Designing a nanobody against a Trueperella toxin

This site on a Trueperella toxin mixes greasy and acidic chemistry. A strand carrying tryptophan, valine and glutamate runs into an aspartate-rich loop, with hydrophobic helix residues nearby. A binder has to cover the nonpolar surface without stripping water from carboxylates or backbone groups and leaving them unpaired.

Target sequence: MKLHASARKHQVNQGLTDDGIILAAEFALWVEPLDDENPQRELRLGFDDAGRLLETVVLIFDSGNELIIHAMKARPQYIALLP

Starting nanobody (VHH): QVQLVESGGGLVQAGDSLRVSCAGSGFTFDKYAMGWFRQAPGKEREFVASISVLENTFYADSVRGRFTISRDNAESMMYLQMNSLKPEDTAVYYCAARNSRNSDYRDEEDYDYWGQGTQVTVSS

All structures and binding outcomes here are computed predictions, with no affinity measurements behind them. Numbering is sequential along each chain and follows no antibody scheme.

At the start, the binder's CDR2 does much of the work. Its V53 and L54 lie against target W30, its S52, L54 and N56 hydrogen-bond to target E32, and its F58 covers target P33 through D36. Binder S100 in CDR3 pairs backbone to backbone with target V31, and framework R64 forms a salt bridge with target D36. Every mutation is on the binder, and each mutant is built from the running best, initially this starting design.

1. L54V+Y105I. L54 in CDR2 contacts target W30, E32 and L81, while Y105 in CDR3 rests on target P33. The mutant is expected to be a much weaker binder. It cannot be placed reliably on the target, so its contacts are unknown. Both replacements are shorter and beta-branched, and may fail to reach those surfaces.

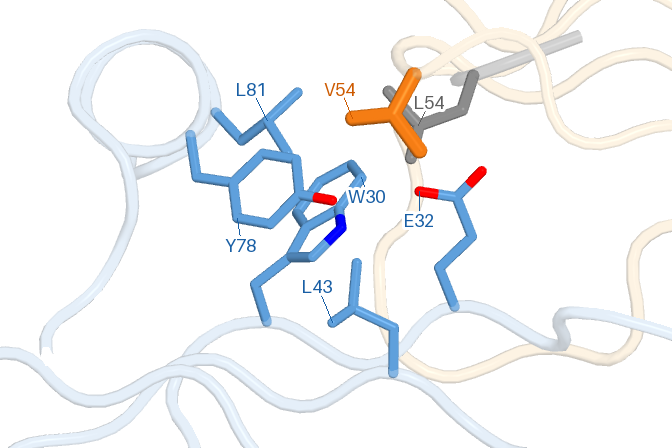
L54V beside target W30, E32 and L81, with the old side chain gray, the new one orange and target residues blue. Throughout, dashed lines are the polar contacts of just the one model drawn; the discussion ignores those that don't recur across predictions.

2. L54Y+F58R. L54 sits by target W30 and L81, and F58 lies along target P33 to D36. The predicted effect is strongly negative, with no dependable binding geometry. Arginine might seem suited to the aspartates, but it gives up a ring against proline, and tyrosine may be too bulky at 54.

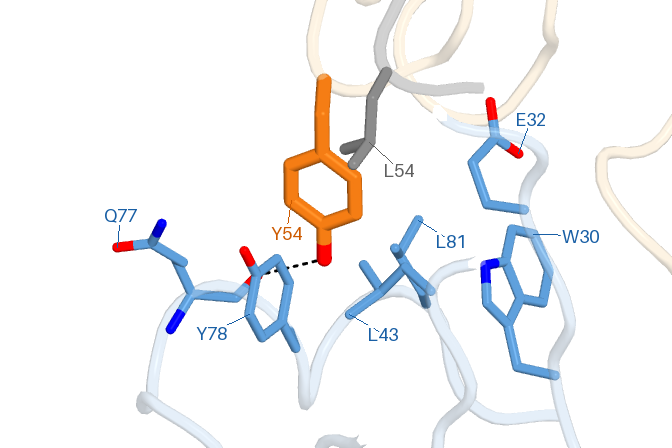
L54Y among target W30, E32, L43, Y78 and L81.

3. N56I+R101Y. N56 hydrogen-bonds to target E32 and the P33 backbone, whereas R101 in CDR3 only grazes target L29 and V31. The pair is predicted to destabilize the complex greatly, leaving its arrangement uncertain. Isoleucine cannot reproduce the amide's hydrogen bonds, though losing a positive charge near an acidic site could also matter.

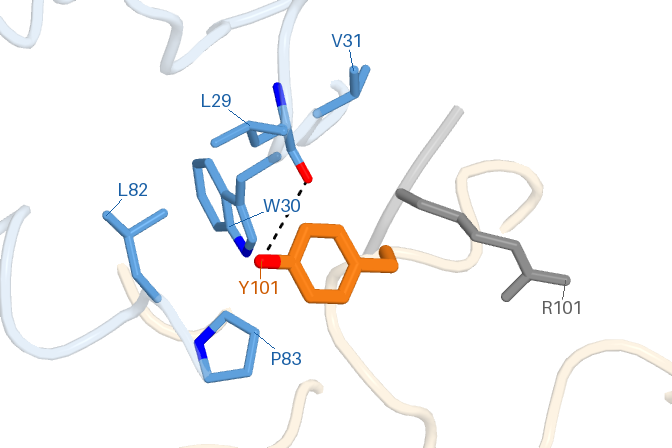
R101Y near target L29, W30 and V31.

4. S100W+S103Y. In CDR3, S100 lies against target W30 and pairs with the V31 backbone, and S103 just reaches target E42. This mutant is expected to be a weaker binder, and no clear docking emerges. Two large rings may keep the loop from approaching closely enough for backbone pairing.

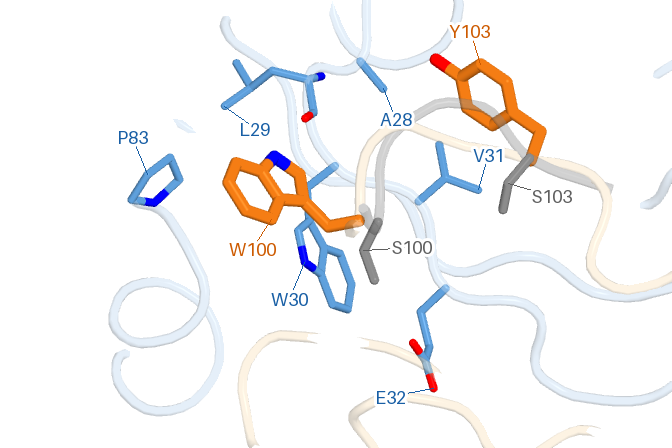
S100W+S103Y along target L29, W30, V31 and E32.

5. S52D+R106I. S52 hydrogen-bonds to target E32, and R106 in CDR3 brushes target D36. The predicted effect is negative and large. No trustworthy structure results, but electrostatics offers a reading: one mutation puts a carboxylate beside another, and the other removes a cation near the acidic loop.

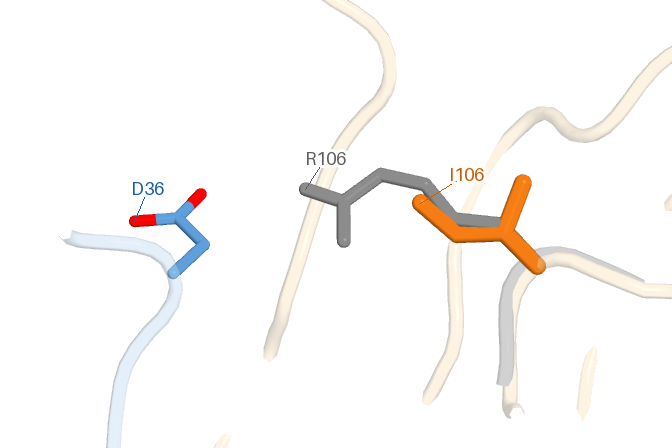
R106I near target D36, with the mutant laid onto the earlier design's pose.

6. E109S+D110V. Neither of these acidic CDR3 residues has a lasting contact with the target. The mutant is expected to be a much stronger binder and becomes the running best. The new side chains make no steady contact either, but target E32 changes partners. It gains a salt bridge with binder R98 and both packing and a hydrogen bond with binder S100, while losing its bonds to binder S52 and L54. Removing two negative charges may reduce repulsion from the target or free R98 to reach it. The two mutations' shares cannot be separated.

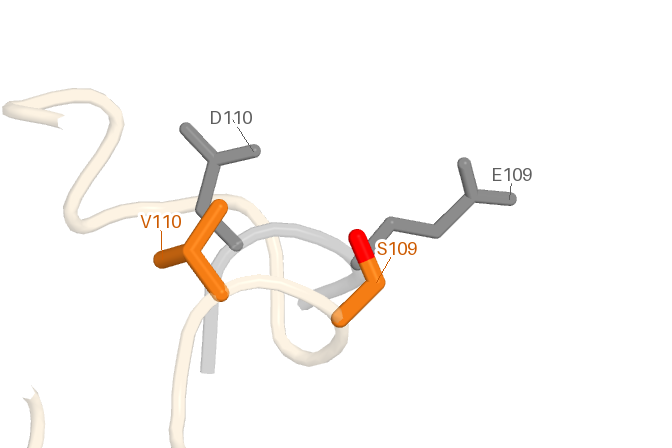
E109S+D110V, with no target residue close enough to be drawn.

7. R101K+Y105L. With E109S+D110V carried forward, R101 still skims target L29 and V31, and Y105 sits on target P33. These mutations are predicted to destabilize the complex severely, and the bound position is unresolved. Losing the ring against proline is a plausible cause, consistent with mutant 1, although neither case isolates Y105.

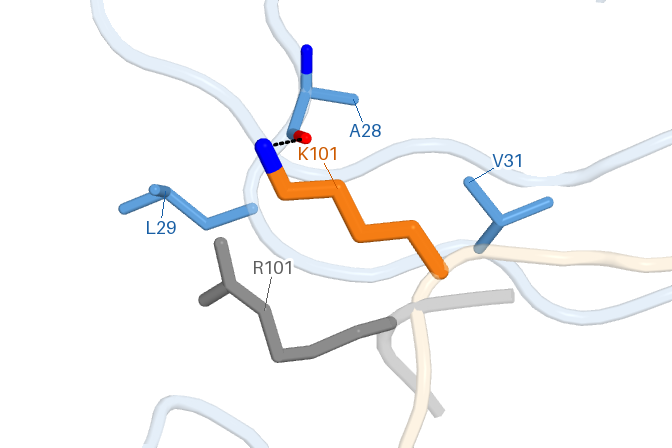
R101K next to target A28, L29 and V31.

8. L54I+R98K. L54 now leans on target W30, and R98 in CDR3 pairs with target E32. A much weaker binder is expected, with no reliable interface to inspect. Conservative substitutions still alter geometry: lysine lacks arginine's flat array of hydrogen-bond donors, and isoleucine branches closer to the backbone than leucine.

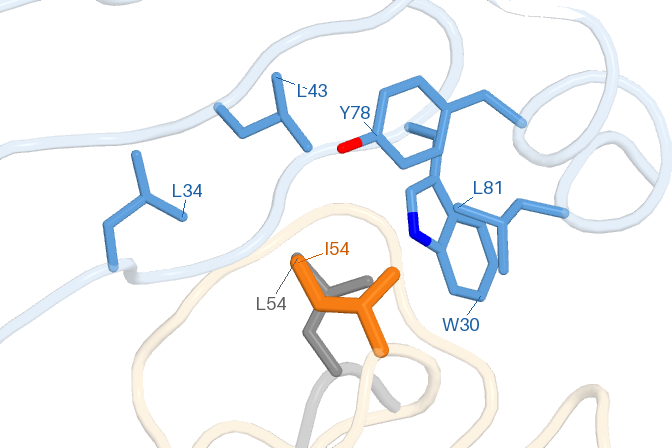
L54I among target W30, L43, Y78 and L81.

9. K31Y+R98H. Binder K31 in CDR1 lightly touches target A80 and L82, while R98 holds the salt bridge to target E32. The predicted effect is strongly negative. The tyrosine only grazes target A80 and L81, and the histidine makes no stable contact. Target E32 leaves binder S100 and returns to S52 and L54, the latter losing its packing on target W30. Histidine, shorter and mostly neutral, probably cannot stand in for arginine.

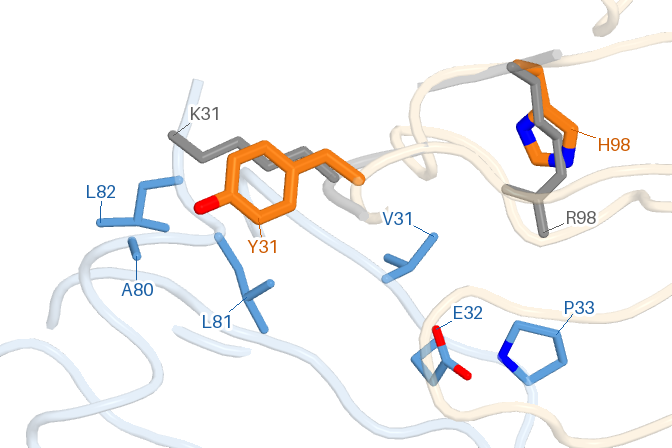
K31Y+R98H with target E32, A80, L81 and L82.

10. N56Q+S103E. In the running best, N56 rests against target L34, while S103 contacts target V31 and E32 and hydrogen-bonds to E42. The mutant is predicted to destabilize the complex greatly and has no well-defined placement. A glutamate between two target glutamates is likely to be repelled, and the longer amide at 56 may also fit poorly.

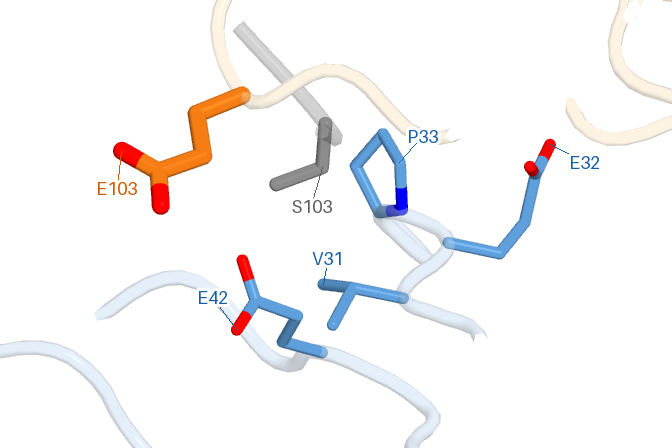
S103E beside target V31, E32 and E42.

11. S100G+R101P. S100 engages target W30, V31 and E32, and R101 lies at the fringe of target L29 and V31. This is expected to be a far weaker binder. Proline settles against target W30, which glycine scarcely reaches. The salt bridge from binder R98 disappears, and binder L54 shifts from target W30 to Y78. Removing the hydroxyl and changing backbone flexibility at adjacent positions probably reshapes CDR3.

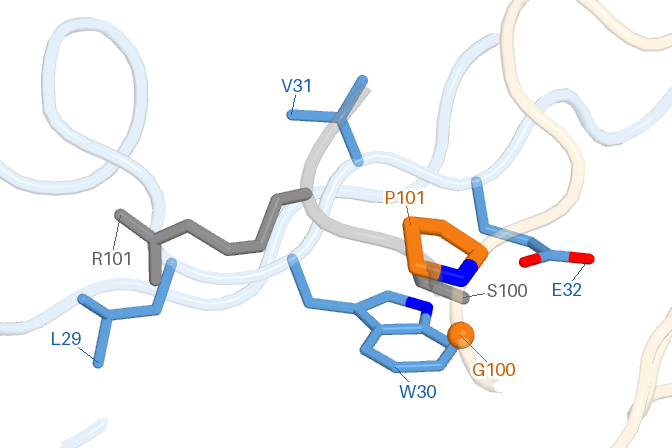
S100G+R101P along target L29, W30, V31 and E32.

12. N56S+S100R. N56 touches target L34, and S100 fits closely against the target strand, hydrogen-bonding to V31 and E32. The predicted effect is very negative, and the docking is uncertain. Arginine complements the site's charge but, like tryptophan in mutant 4, may simply not fit. Shortening residue 56 could add to the loss.

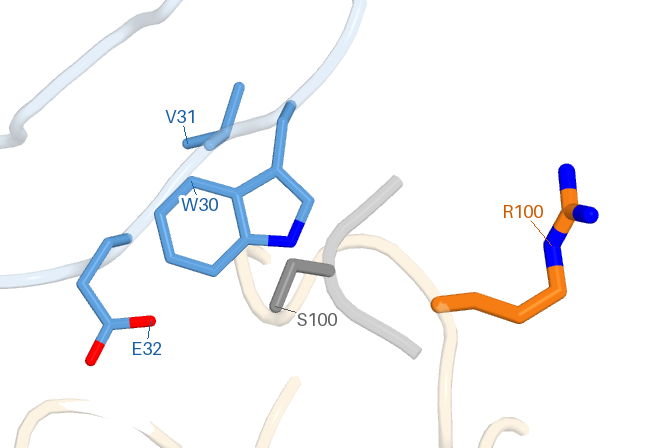
S100R beside target W30, V31 and E32.

13. A33F+S103K. Binder A33 in CDR1 has marginal contact with target E32, and S103 sits by target V31, E32 and E42. The complex is predicted to be heavily destabilized, with no credible bound model. Phenylalanine may crowd the network around target E32, and lysine may be too long to replace serine's hydrogen bond.

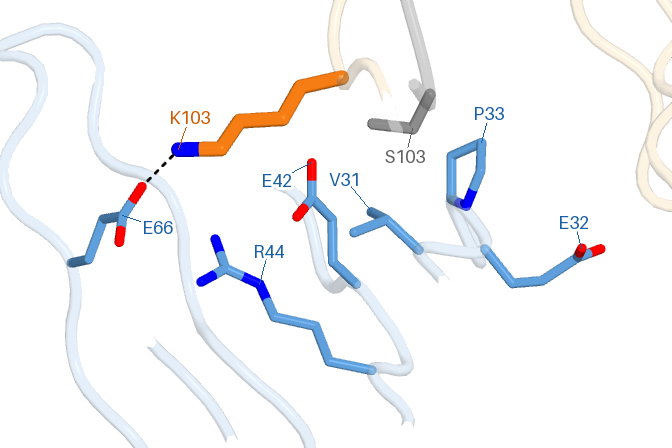
S103K near target V31, E32, E42 and R44.

14. S52G+V53E. S52 is now only loosely in touch with target E32 and P33, while V53 lies on target W30. The mutant is expected to be a much weaker binder. Its contacts cannot be assigned, but glutamate would bring charge against a nonpolar patch on an acidic target, and glycine may loosen CDR2.

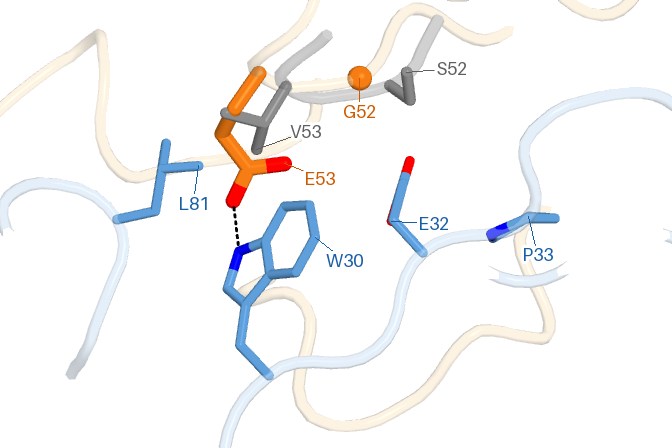
S52G+V53E with target W30, E32, P33 and L81.

15. S52N+V53A. Again S52 is at the edge of target E32 and P33, and V53 contacts target W30. The pair is predicted to stabilize the complex and is carried into the running best. N52 lies against target E32 and hydrogen-bonds to the P33 backbone. A53 only brushes target L81, but binder L54 gains packing on target L43, Y78 and L81, while binder S103 loses its packing on target E32. The amide probably reaches farther than serine could, and alanine may let L54 settle deeper.

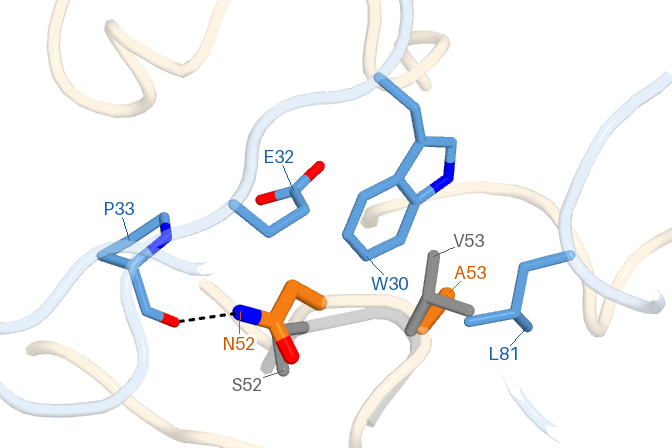
S52N+V53A with target W30, E32, P33 and L81.

16. N56V+S103V. N56 now contacts target L34 and hydrogen-bonds to its backbone, while S103 touches target V31 and bonds to E42. The predicted effect is negative. V56 keeps the packing on target L34 and V103 spreads over target V31, E32, P33 and E42, but both hydrogen bonds are gone. Target L81 also trades binder L54 for K31. The added nonpolar contact apparently does not repay the lost polar pairing.

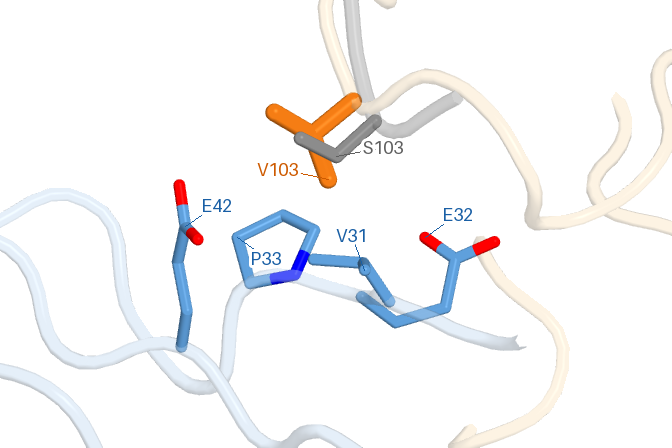
S103V against target V31, E32, P33 and E42.

17. F58H+R101I. F58 covers target P33, D35 and D36, and R101 makes glancing contact with target L29 and V31. A much weaker binder is expected, and no convincing complex is obtained. The smaller, more polar histidine may cover the loop less well, and isoleucine removes a potentially helpful positive charge.

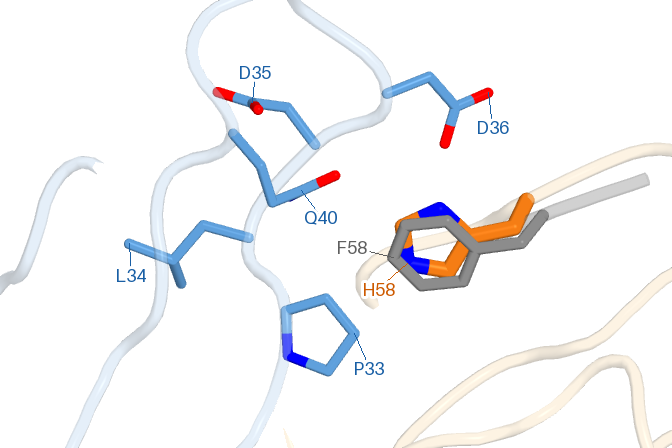
F58H beside target P33, L34, D35 and D36.

The best design overall is mutant 15, carrying S52N+V53A+E109S+D110V. It is expected to be a much stronger binder than the start, and its interface is modelled with confidence.

Final sequence: QVQLVESGGGLVQAGDSLRVSCAGSGFTFDKYAMGWFRQAPGKEREFVASINALENTFYADSVRGRFTISRDNAESMMYLQMNSLKPEDTAVYYCAARNSRNSDYRDESVYDYWGQGTQVTVSS

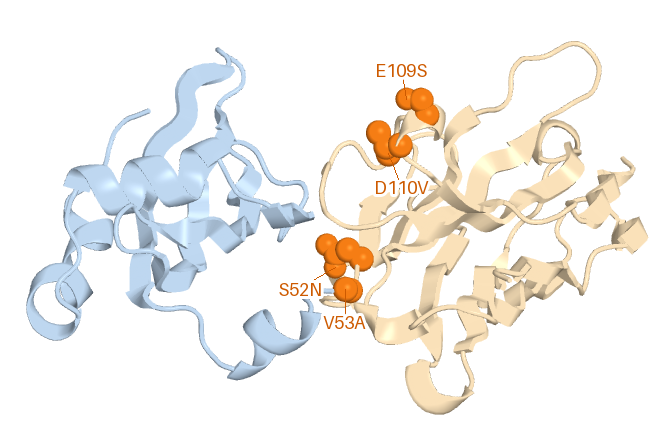
The whole final complex, with the target pale blue, the binder pale orange and the side chains of S52N+V53A+E109S+D110V as orange spheres.

The predictions favor a binder that surrounds target E32 with arginine at 98 for a salt bridge, serine at 100 for a hydrogen bond, and asparagine at 52, which also bonds to the target P33 backbone. They favor compact polar residues at binder 56 and 103, pairing with the target L34 backbone and E42. Nonpolar coverage comes from leucine at 54, next to a small residue at 53, against target W30, L43, Y78 and L81, and from aromatic rings at 58 and 105 on target P33. Binder K31 bonds to the target L82 backbone, and binder R64, never mutated, bridges to target D36.

The predictions disfavor new acidic residues facing this site, bulky side chains at binder 100 and 103, and trading hydrogen bonds for extra hydrophobic contact. Removing negative charge at binder 109 and 110 is favored even without direct contact. Because all mutations came in pairs, each single-position preference remains an inference.